The target is an IS116/IS110/IS902 family transposase from Cupriavidus, or possibly one domain of it. Its binding site is mostly helical and combines hydrophobic side chains, small alanines and charged residues.

Target sequence: MVLARFALQIRPPARPLPDEAQREFADLLDRRSQLVAMRAQEKAWVATAPPVALKSLKEHIAWLDARIKSHDIDMTHKLRTSDVWKNKVELLDSMPT

The binder is a nanobody of 123 residues, with this starting sequence: EVQLLESGGGLVQPGGSLRLSCAASGFIFFFYAMSWVRQAPGKGPEWVSGISVDGGYTYYADSVKGRFTISRDNSKNTLYLQMNSLRAEDTAVYYCARDYGPGGPYTPDIDYRGQGTLVTVSS

This is the structural model for those sequences.
Amino acid sequence: MVLARFALQIRPPARPLPDEAQREFADLLDRRSQLVAMRAQEKAWVATAPPVALKSLKEHIAWLDARIKSHDIDMTHKLRTSDVWKNKVELLDSMPT
Amino acid sequence: EVQLLESGGGLVQPGGSLRLSCAASGFIFFFYAMSWVRQAPGKGPEWVSGISVDGGYTYYADSVKGRFTISRDNSKNTLYLQMNSLRAEDTAVYYCARDYGPGGPYTPDIDYRGQGTLVTVSS
Repeated sequence: MVLARFALQIRPPARPLPDEAQREFADLLDRRSQLVAMRAQEKAWVATAPPVALKSLKEHIAWLDARIKSHDIDMTHKLRTSDVWKNKVELLDSMPT
Repeated sequence: EVQLLESGGGLVQPGGSLRLSCAASGFIFFFYAMSWVRQAPGKGPEWVSGISVDGGYTYYADSVKGRFTISRDNSKNTLYLQMNSLRAEDTAVYYCARDYGPGGPYTPDIDYRGQGTLVTVSS
């Protein structure tokens, strides 16, 4: 049966909690990079877009801006609660702004 | 408040080398791509090089490819530019810049830059 062969082929990795948190944070950074790349492409198209396309392009850029901002808030919260990255947050908090 | 502080500029002979540094503070450095932009006397700004958030991708203007190397150390919040085989036309003020874009290959989306460091390449 396919399920039995599937079960034998999968061994979940035994990972400590810090490795899982680090992988999650790396995945979130990757998502941020994807959102930024999509925004950059939409901005490039605005420069040559016909008038009929400008509204939707500008609306999509605004959506991407909002998603990047909310994503950064979430990542900043996770960074502040992660032992691996706590030193960087504390250093940033002590710098003049 | 975002702060970017460049250092390492100076006077160097053609064919020489310099290493520029940029200390970043007031933001989470590894969230952002970074760029170097230069401005020669009497000319407009020119994008020189860019680097992705984790340093995995680097990009160069054609005028500096093979001679300049961009790098970053996210644990020290520092951006670097190694400049080799310097030419007179490399004379400019070099600015460390935070890039809201991906760091390349598209037009950079600079939202902050530092005060700059002067590089003079002269006999």

Numbering runs sequentially along each chain and follows no antibody scheme. Every structure and outcome here is a computed view of the interface, not a laboratory measurement.

At the start, the binder's CDR1 loop sets Ile28, Phe30 and Phe31 against a largely hydrophobic surface, while CDR3 meets the stretch from target Val36 to Lys43. Each variant makes its replacements in the best design so far.

## Variant 1: p.Phe31Tyr

There is reason to expect that p.Phe31Tyr makes binding much weaker. Binder Phe31 rests against target Asp72 and Met75 and has a backbone hydrogen bond with target Arg32. With tyrosine, no reliable binding pose emerges, suggesting that the site cannot accommodate the added hydroxyl. Phenylalanine stays.

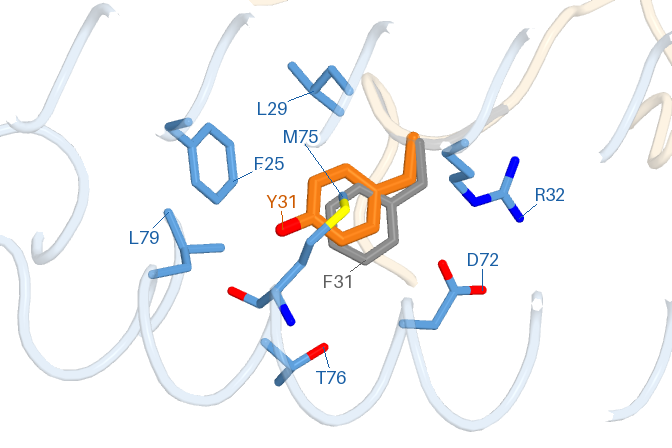
The p.Phe31Tyr replacement is overlaid on the earlier pose, with the old side chain gray, the new one orange and target residues, including Arg32, Asp72 and Met75, blue. Each close-up shows one of several predicted models, with close polar atoms joined by dashes; the discussion ignores those that don't recur across predictions.

## Variant 2: p.Tyr32Leu

The predicted effect of p.Tyr32Leu on binding is strongly unfavorable. Binder Tyr32 only grazes target Arg32 and Asp72, yet the leucine variant cannot be placed with confidence. Such light contacts do not explain the loss; the ring may support CDR1 itself. Tyrosine is retained.

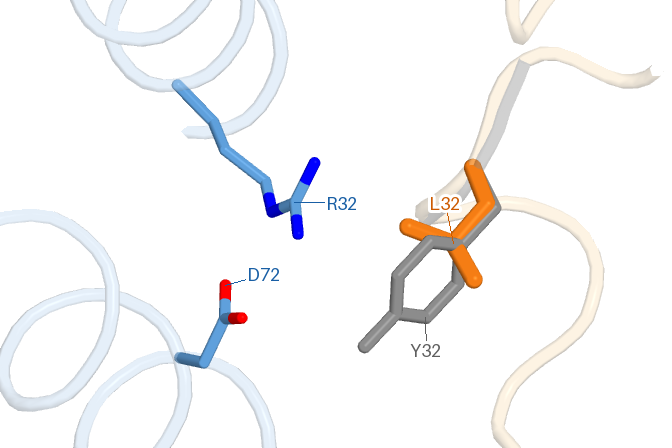
The p.Tyr32Leu replacement is overlaid on the earlier pose beside target Arg32 and Asp72.

## Variant 3: p.Asp109Leu

With p.Asp109Leu, the modelled strength of binding shrinks sharply. Asp109 in CDR3 forms salt bridges with target Arg39 and Lys43. Leucine has no charge to pair with them, which probably explains why the pose becomes uncertain. The starting design stands.

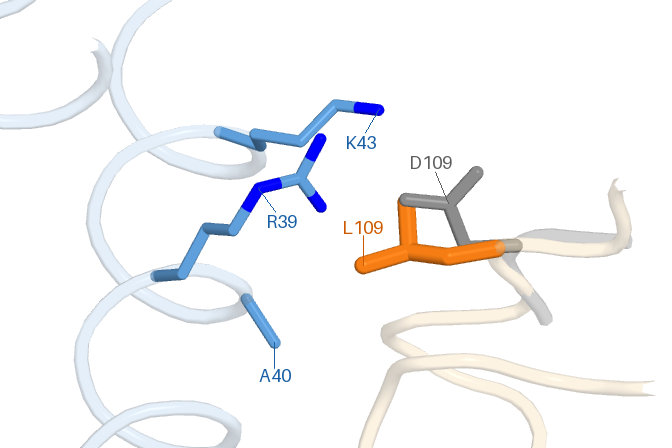
The p.Asp109Leu replacement is overlaid on the earlier pose beside target Arg39, Ala40 and Lys43.

## Variant 4: p.Phe30Leu and p.Val53Phe

For p.Phe30Leu with p.Val53Phe, the predicted outcome is a gain of affinity. Binder Phe30 contacts target Phe25, Leu29, Leu79 and Trp85, of which the smaller leucine keeps only Leu29. In CDR2, Val53 scarcely reaches target Ser33, whereas the larger phenylalanine lies against it.

The pose shifts, and binder Tyr100 gains hydrogen bonds to target Arg39. Binder Asp109 loses its salt bridge to that arginine, and binder Tyr106 its hydrogen bond to target Gln41. Neither replacement can be credited alone, and both are carried forward.

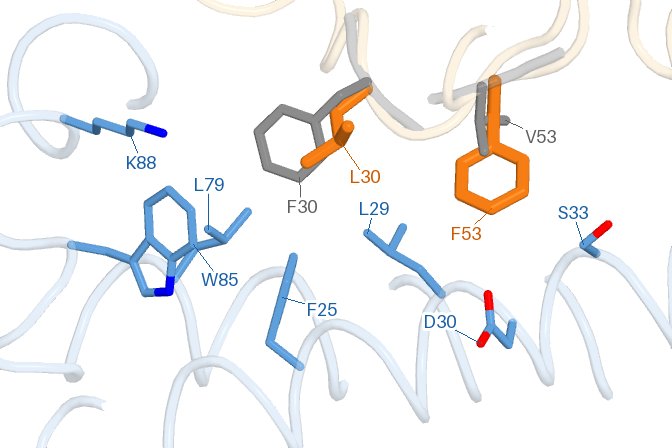
The p.Phe30Leu and p.Val53Phe replacements appear with target residues including Phe25, Leu29 and Ser33.

## Variant 5: p.Phe53Met

The p.Phe53Met replacement is predicted to render the nanobody a far less potent binder. The ring against target Ser33 gives way to a flexible chain, and no dependable pose remains. The shifted interface may rely on a broad, rigid surface here. Phenylalanine is kept.

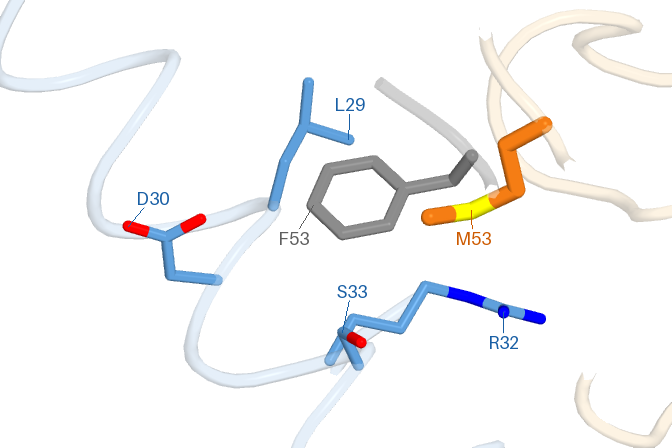
The p.Phe53Met replacement appears with target Leu29, Asp30, Arg32 and Ser33.

## Variant 6: p.Tyr100Leu

The computed binding outlook for p.Tyr100Leu is positive. Tyr100 in CDR3 lies against target Arg39 and hydrogen bonds to it; leucine preserves only the backbone hydrogen bond. Binder Tyr106 gains packing against target Ala40, Gln41 and Ala44, although binder Ile28 leaves target Leu79. The smaller side chain may let CDR3 settle onto the helix. Leucine is carried forward.

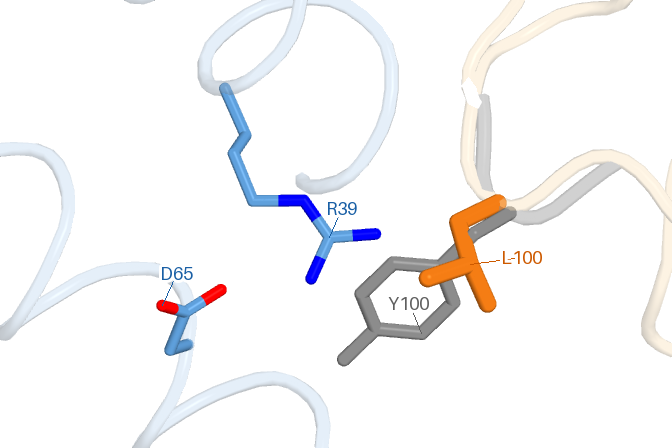
The p.Tyr100Leu replacement appears with target Arg39 and Asp65.

## Variant 7: p.Tyr106Pro

There is reason to expect that p.Tyr106Pro makes binding stronger. Binder Tyr106 covers target Ala40, Gln41 and Ala44, while proline touches just the alanines. No new contact explains the gain, but proline's compact ring may suit these small side chains and stiffen CDR3. It joins the best design so far.

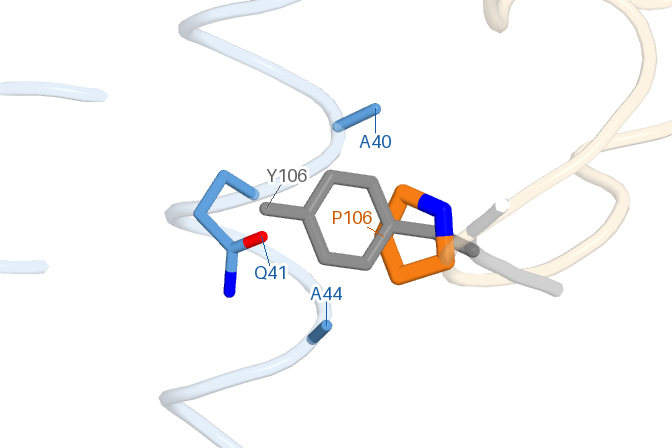
The p.Tyr106Pro replacement appears with target Ala40, Gln41 and Ala44.

## Variant 8: p.Asp54Leu

The computed effect of p.Asp54Leu on binding is highly unfavorable. Asp54 in CDR2 has no consistent target partner, so contacts cannot explain why the variant lacks a credible pose. Aspartate often stabilizes turns through local hydrogen bonds and may do so here. It stays.

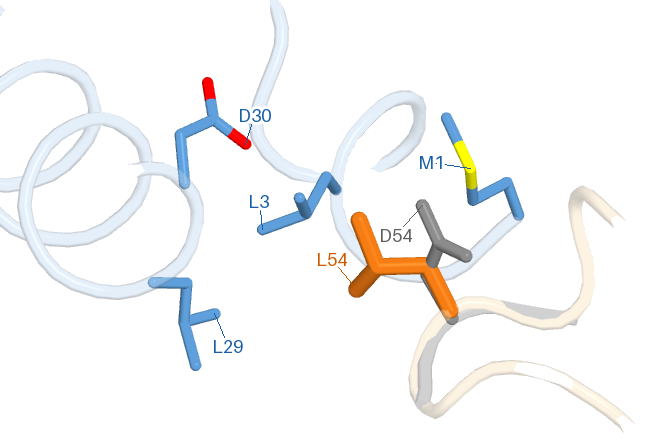
The p.Asp54Leu replacement is overlaid on the earlier pose near target Met1, Leu3, Leu29 and Asp30.

## Variant 9: p.Leu30Arg

With p.Leu30Arg, predicted binding strength falls steeply. In the best design so far, binder Leu30 nestles among target Phe25, Leu29 and Leu91. Arginine leaves the pose unresolved, plausibly because burying a charge among hydrophobic groups is costly. Leucine remains.

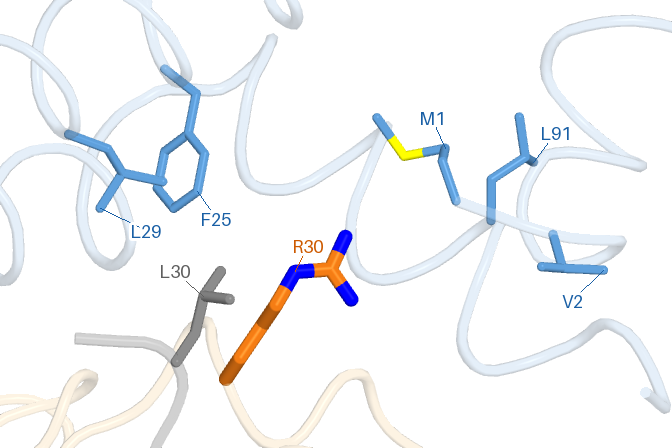
The p.Leu30Arg replacement appears with target residues including Phe25, Leu29 and Leu91.

## Variant 10: p.Phe53Ile and p.Leu100Asp

For p.Phe53Ile with p.Leu100Asp, the prediction is a large loss of affinity. Binder Phe53 presses against target Leu29 and Ser33, which isoleucine merely brushes. Binder Asp100 keeps the backbone hydrogen bond to target Arg39 and adds a salt bridge. Elsewhere, binder Leu30 loses target Leu29, while binder Ile28 regains target Leu79. The new charge pair may not repay the lost packing, though the two replacements cannot be judged separately. Neither is kept.

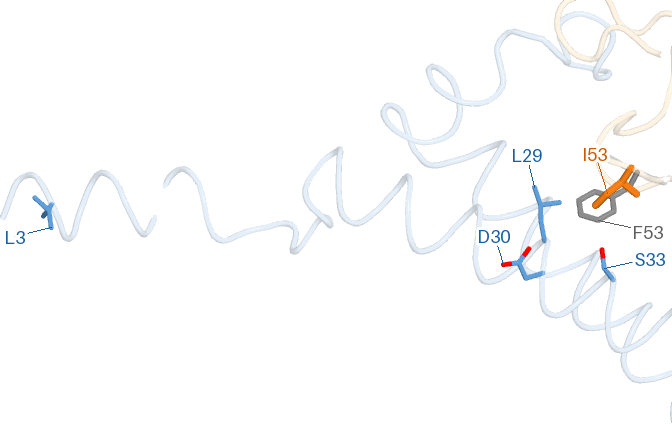
The p.Phe53Ile replacement appears with target Leu3, Leu29, Asp30 and Ser33.

## Variant 11: p.Leu30Met and p.Phe31Gln

Together, p.Leu30Met and p.Phe31Gln are expected to make the nanobody bind far less potently. Binder Leu30 and Phe31 share target Leu29, and the ring also reaches target Arg32, Asp72, Met75 and Leu79. The variant has no convincing pose. Polar glutamine may substitute poorly for that ring, but methionine could contribute too. Both are set aside.

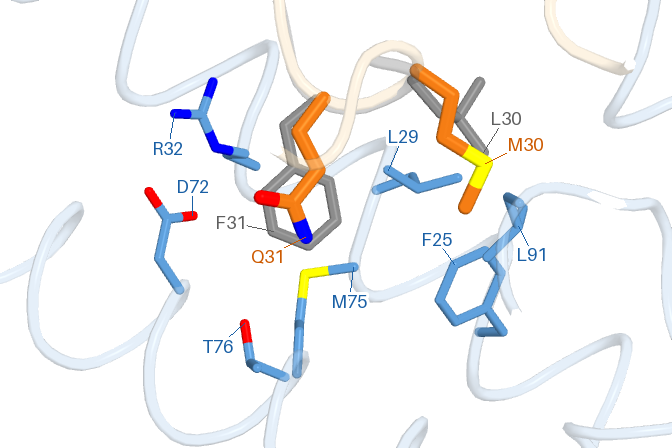
The p.Leu30Met and p.Phe31Gln replacements are overlaid on the earlier pose near target Phe25, Leu29, Arg32 and Met75.

## Variant 12: p.Gly26Phe

The predicted binding outlook for p.Gly26Phe is roughly neutral. Gly26 in CDR1 skims target Pro96. With phenylalanine the pose shifts and the ring finds no lasting partner, so its bulk apparently adds little. Glycine stays.

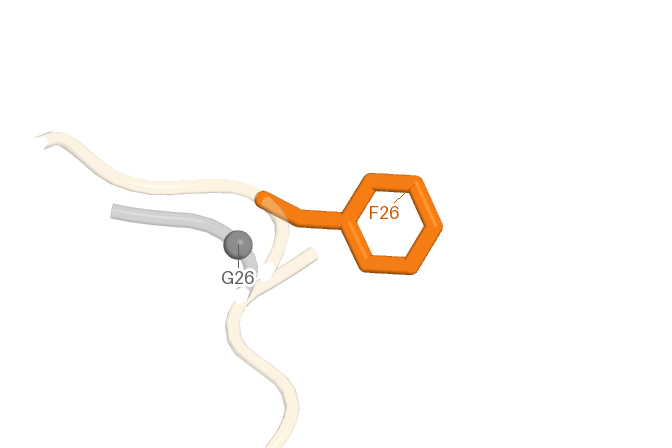
The p.Gly26Phe replacement appears with no target residue near enough to draw.

## Variant 13: p.Asp109Gln

There is reason to expect much weaker binding from p.Asp109Gln. Binder Asp109 now pairs with target Lys43 alone, and with glutamine no trustworthy pose is found. Since polar glutamine fares like leucine, the negative charge seems to be what matters. Aspartate is retained.

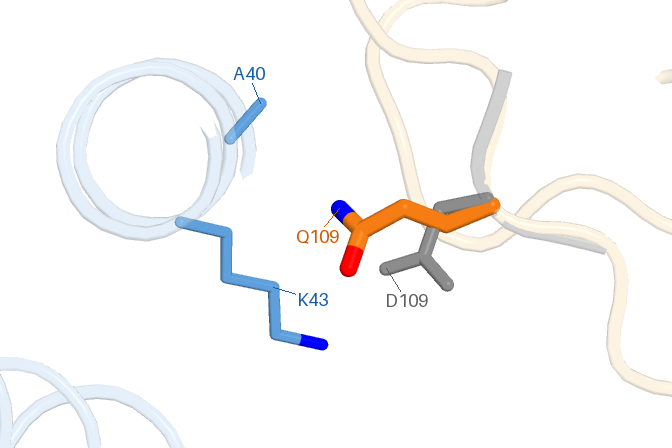
The p.Asp109Gln replacement is overlaid on the earlier pose beside target Ala40 and Lys43.

## Variant 14: p.Pro102Trp

The modelled effect of p.Pro102Trp on binding is very unfavorable. Pro102 in CDR3 sits on target Ala40, whereas tryptophan meets target Ala37. The pose shifts, and binder Pro106 loses target Ala40 and Ala44, as though the bulky indole levers the loop away. Proline stays.

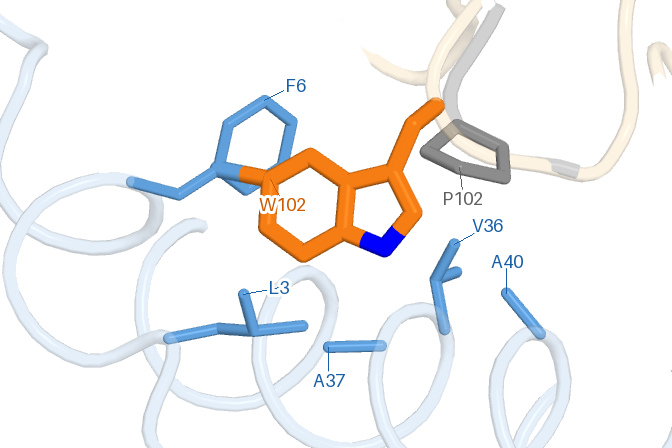
The p.Pro102Trp replacement appears with target residues including Val36, Ala37 and Ala40.

## Variant 15: p.Phe31Arg and p.Pro106Phe

With p.Phe31Arg and p.Pro106Phe, computed binding strength drops greatly, and the binder's placement becomes doubtful. Arginine brings positive charge to the ring's place beside target Leu29, Arg32 and Met75, while phenylalanine replaces proline's compact fit on target Ala40 and Ala44. Either could be responsible, and neither is kept.

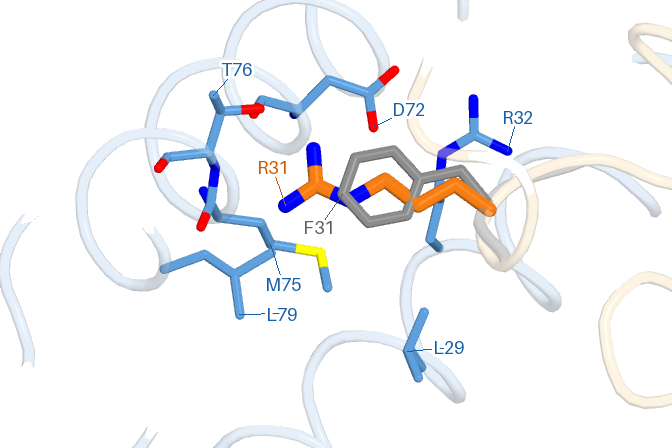
The p.Phe31Arg replacement is overlaid on the earlier pose near target Leu29, Arg32, Asp72 and Met75.

## Variant 16: p.Leu30Ile and p.Tyr32Phe

For p.Leu30Ile with p.Tyr32Phe, the predicted outcome is little change in affinity. Binder Ile30 keeps target Phe25 and Leu29 but not Leu91, and binder Phe32 still grazes target Arg32. The pose shifts, and binder Ile28 loses target Met95. Preserving aliphatic and aromatic character probably makes the pair tolerable, but it is not carried forward.

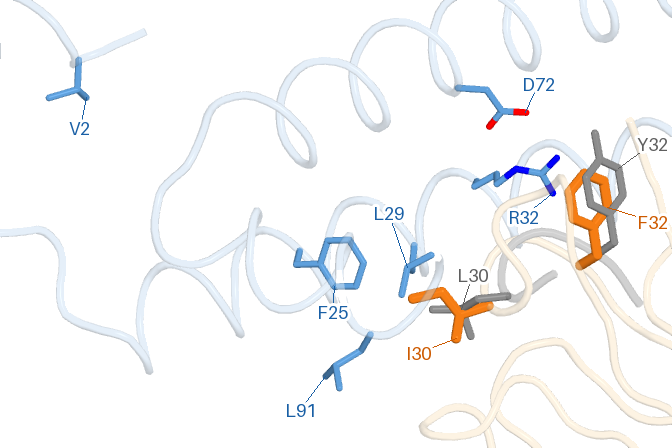
The p.Leu30Ile and p.Tyr32Phe replacements appear with target residues including Phe25, Leu29, Arg32 and Leu91.

## Variant 17: p.Asp54Leu and p.Ile110Leu

Combining p.Asp54Leu and p.Ile110Leu is predicted to give a much less potent binder. Neither Asp54 in CDR2 nor Ile110 in CDR3 steadily touches the target, leaving the loss of a reliable pose unexplained by contacts. Because p.Asp54Leu alone does the same, little can be learned about p.Ile110Leu. Neither is adopted.

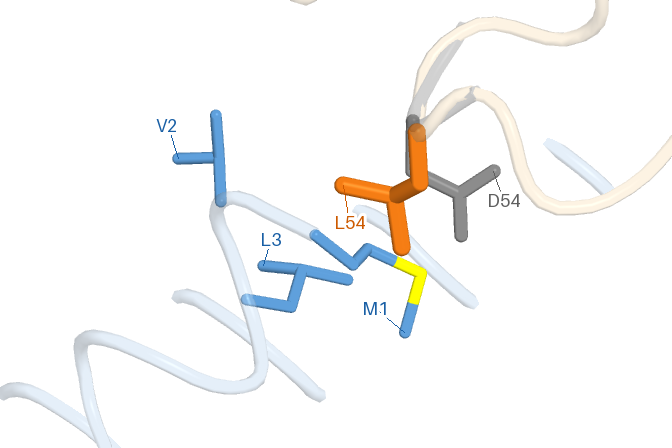
The p.Asp54Leu replacement is overlaid on the earlier pose near target Met1, Val2 and Leu3.

## Variant 18: p.Asp54Ile and p.Gly101Ser

The modelled binding outlook for p.Asp54Ile with p.Gly101Ser is strongly negative. Binder Asp54 has no regular target contact and binder Gly101 hardly meets target Val36, yet no clear pose survives. The cause may lie in the shape of either loop, since aspartate and glycine both suit tight turns. Both original residues stay.

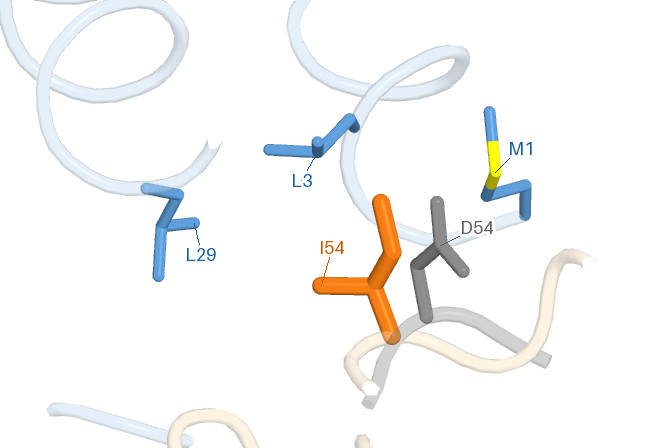
The p.Asp54Ile replacement is overlaid on the earlier pose near target Met1, Leu3 and Leu29.

## Variant 19: p.Leu100Tyr

There is reason to expect that p.Leu100Tyr makes binding weaker. Tyrosine keeps leucine's backbone hydrogen bond to target Arg39 and restores packing and side-chain hydrogen bonding there. The pose shifts, and binder Ile28 gains target Leu92. These added contacts do not explain the decline, but it agrees with the earlier comparison of the same two residues. Leucine remains.

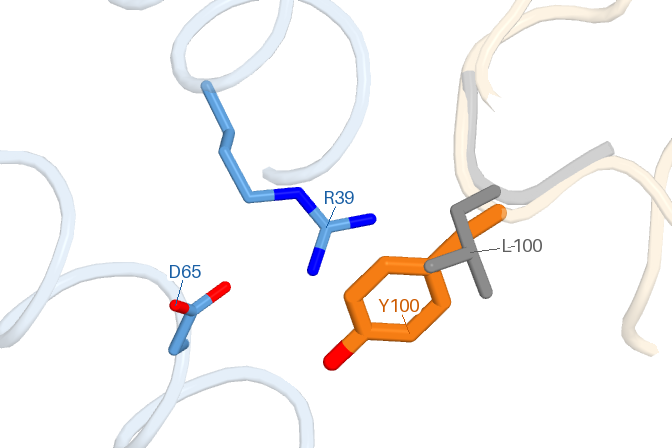
The p.Leu100Tyr replacement appears with target Arg39 and Asp65.

## The resulting design

The overall best design is variant 7, which carries p.Phe30Leu, p.Val53Phe, p.Tyr100Leu and p.Tyr106Pro. Its predicted binding is far better than that of the starting design, and its interface is modelled with confidence.

Its sequence is: EVQLLESGGGLVQPGGSLRLSCAASGFIFLFYAMSWVRQAPGKGPEWVSGISFDGGYTYYADSVKGRFTISRDNSKNTLYLQMNSLRAEDTAVYYCARDLGPGGPPTPDIDYRGQGTLVTVSS

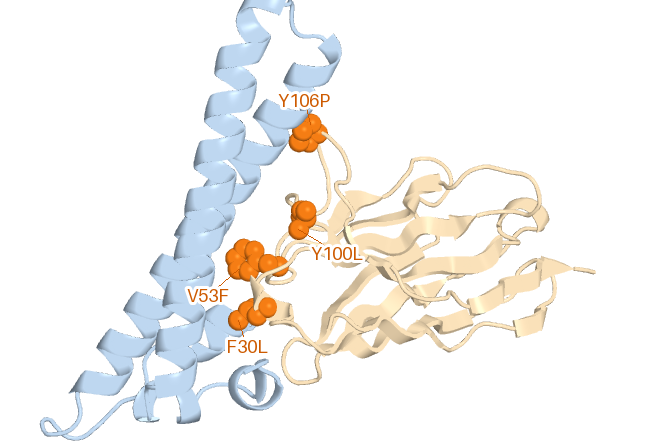
The whole complex shows the target in pale blue and the binder in pale orange, with side chains that differ from the start as orange spheres.

The predictions favor a hydrophobic CDR1. Binder Ile28 lies against target Thr76, Met95 and Pro96, and a branched aliphatic residue at position 30 covers target Phe25 and Leu29. Binder Phe31 spans target Leu29, Arg32, Asp72, Met75 and Leu79. Alongside this loop, a phenylalanine at binder position 53 meets target Leu29 and Ser33, and framework Asn77 hydrogen bonds to target Ser94.

In CDR3, they favor leucine at position 100, with its backbone hydrogen bond to target Arg39, and compact prolines at 102 and 106 over the surface formed by target Ala40 and Ala44. A negative charge at binder position 109 complements target Lys43.

They argue against polar or charged side chains at binder positions 30 and 31, methionine at 53, great bulk at 102 and a neutral residue at 109. They also favor keeping an aromatic ring at binder position 32 and aspartate at 54, even though these make little or no contact with the target.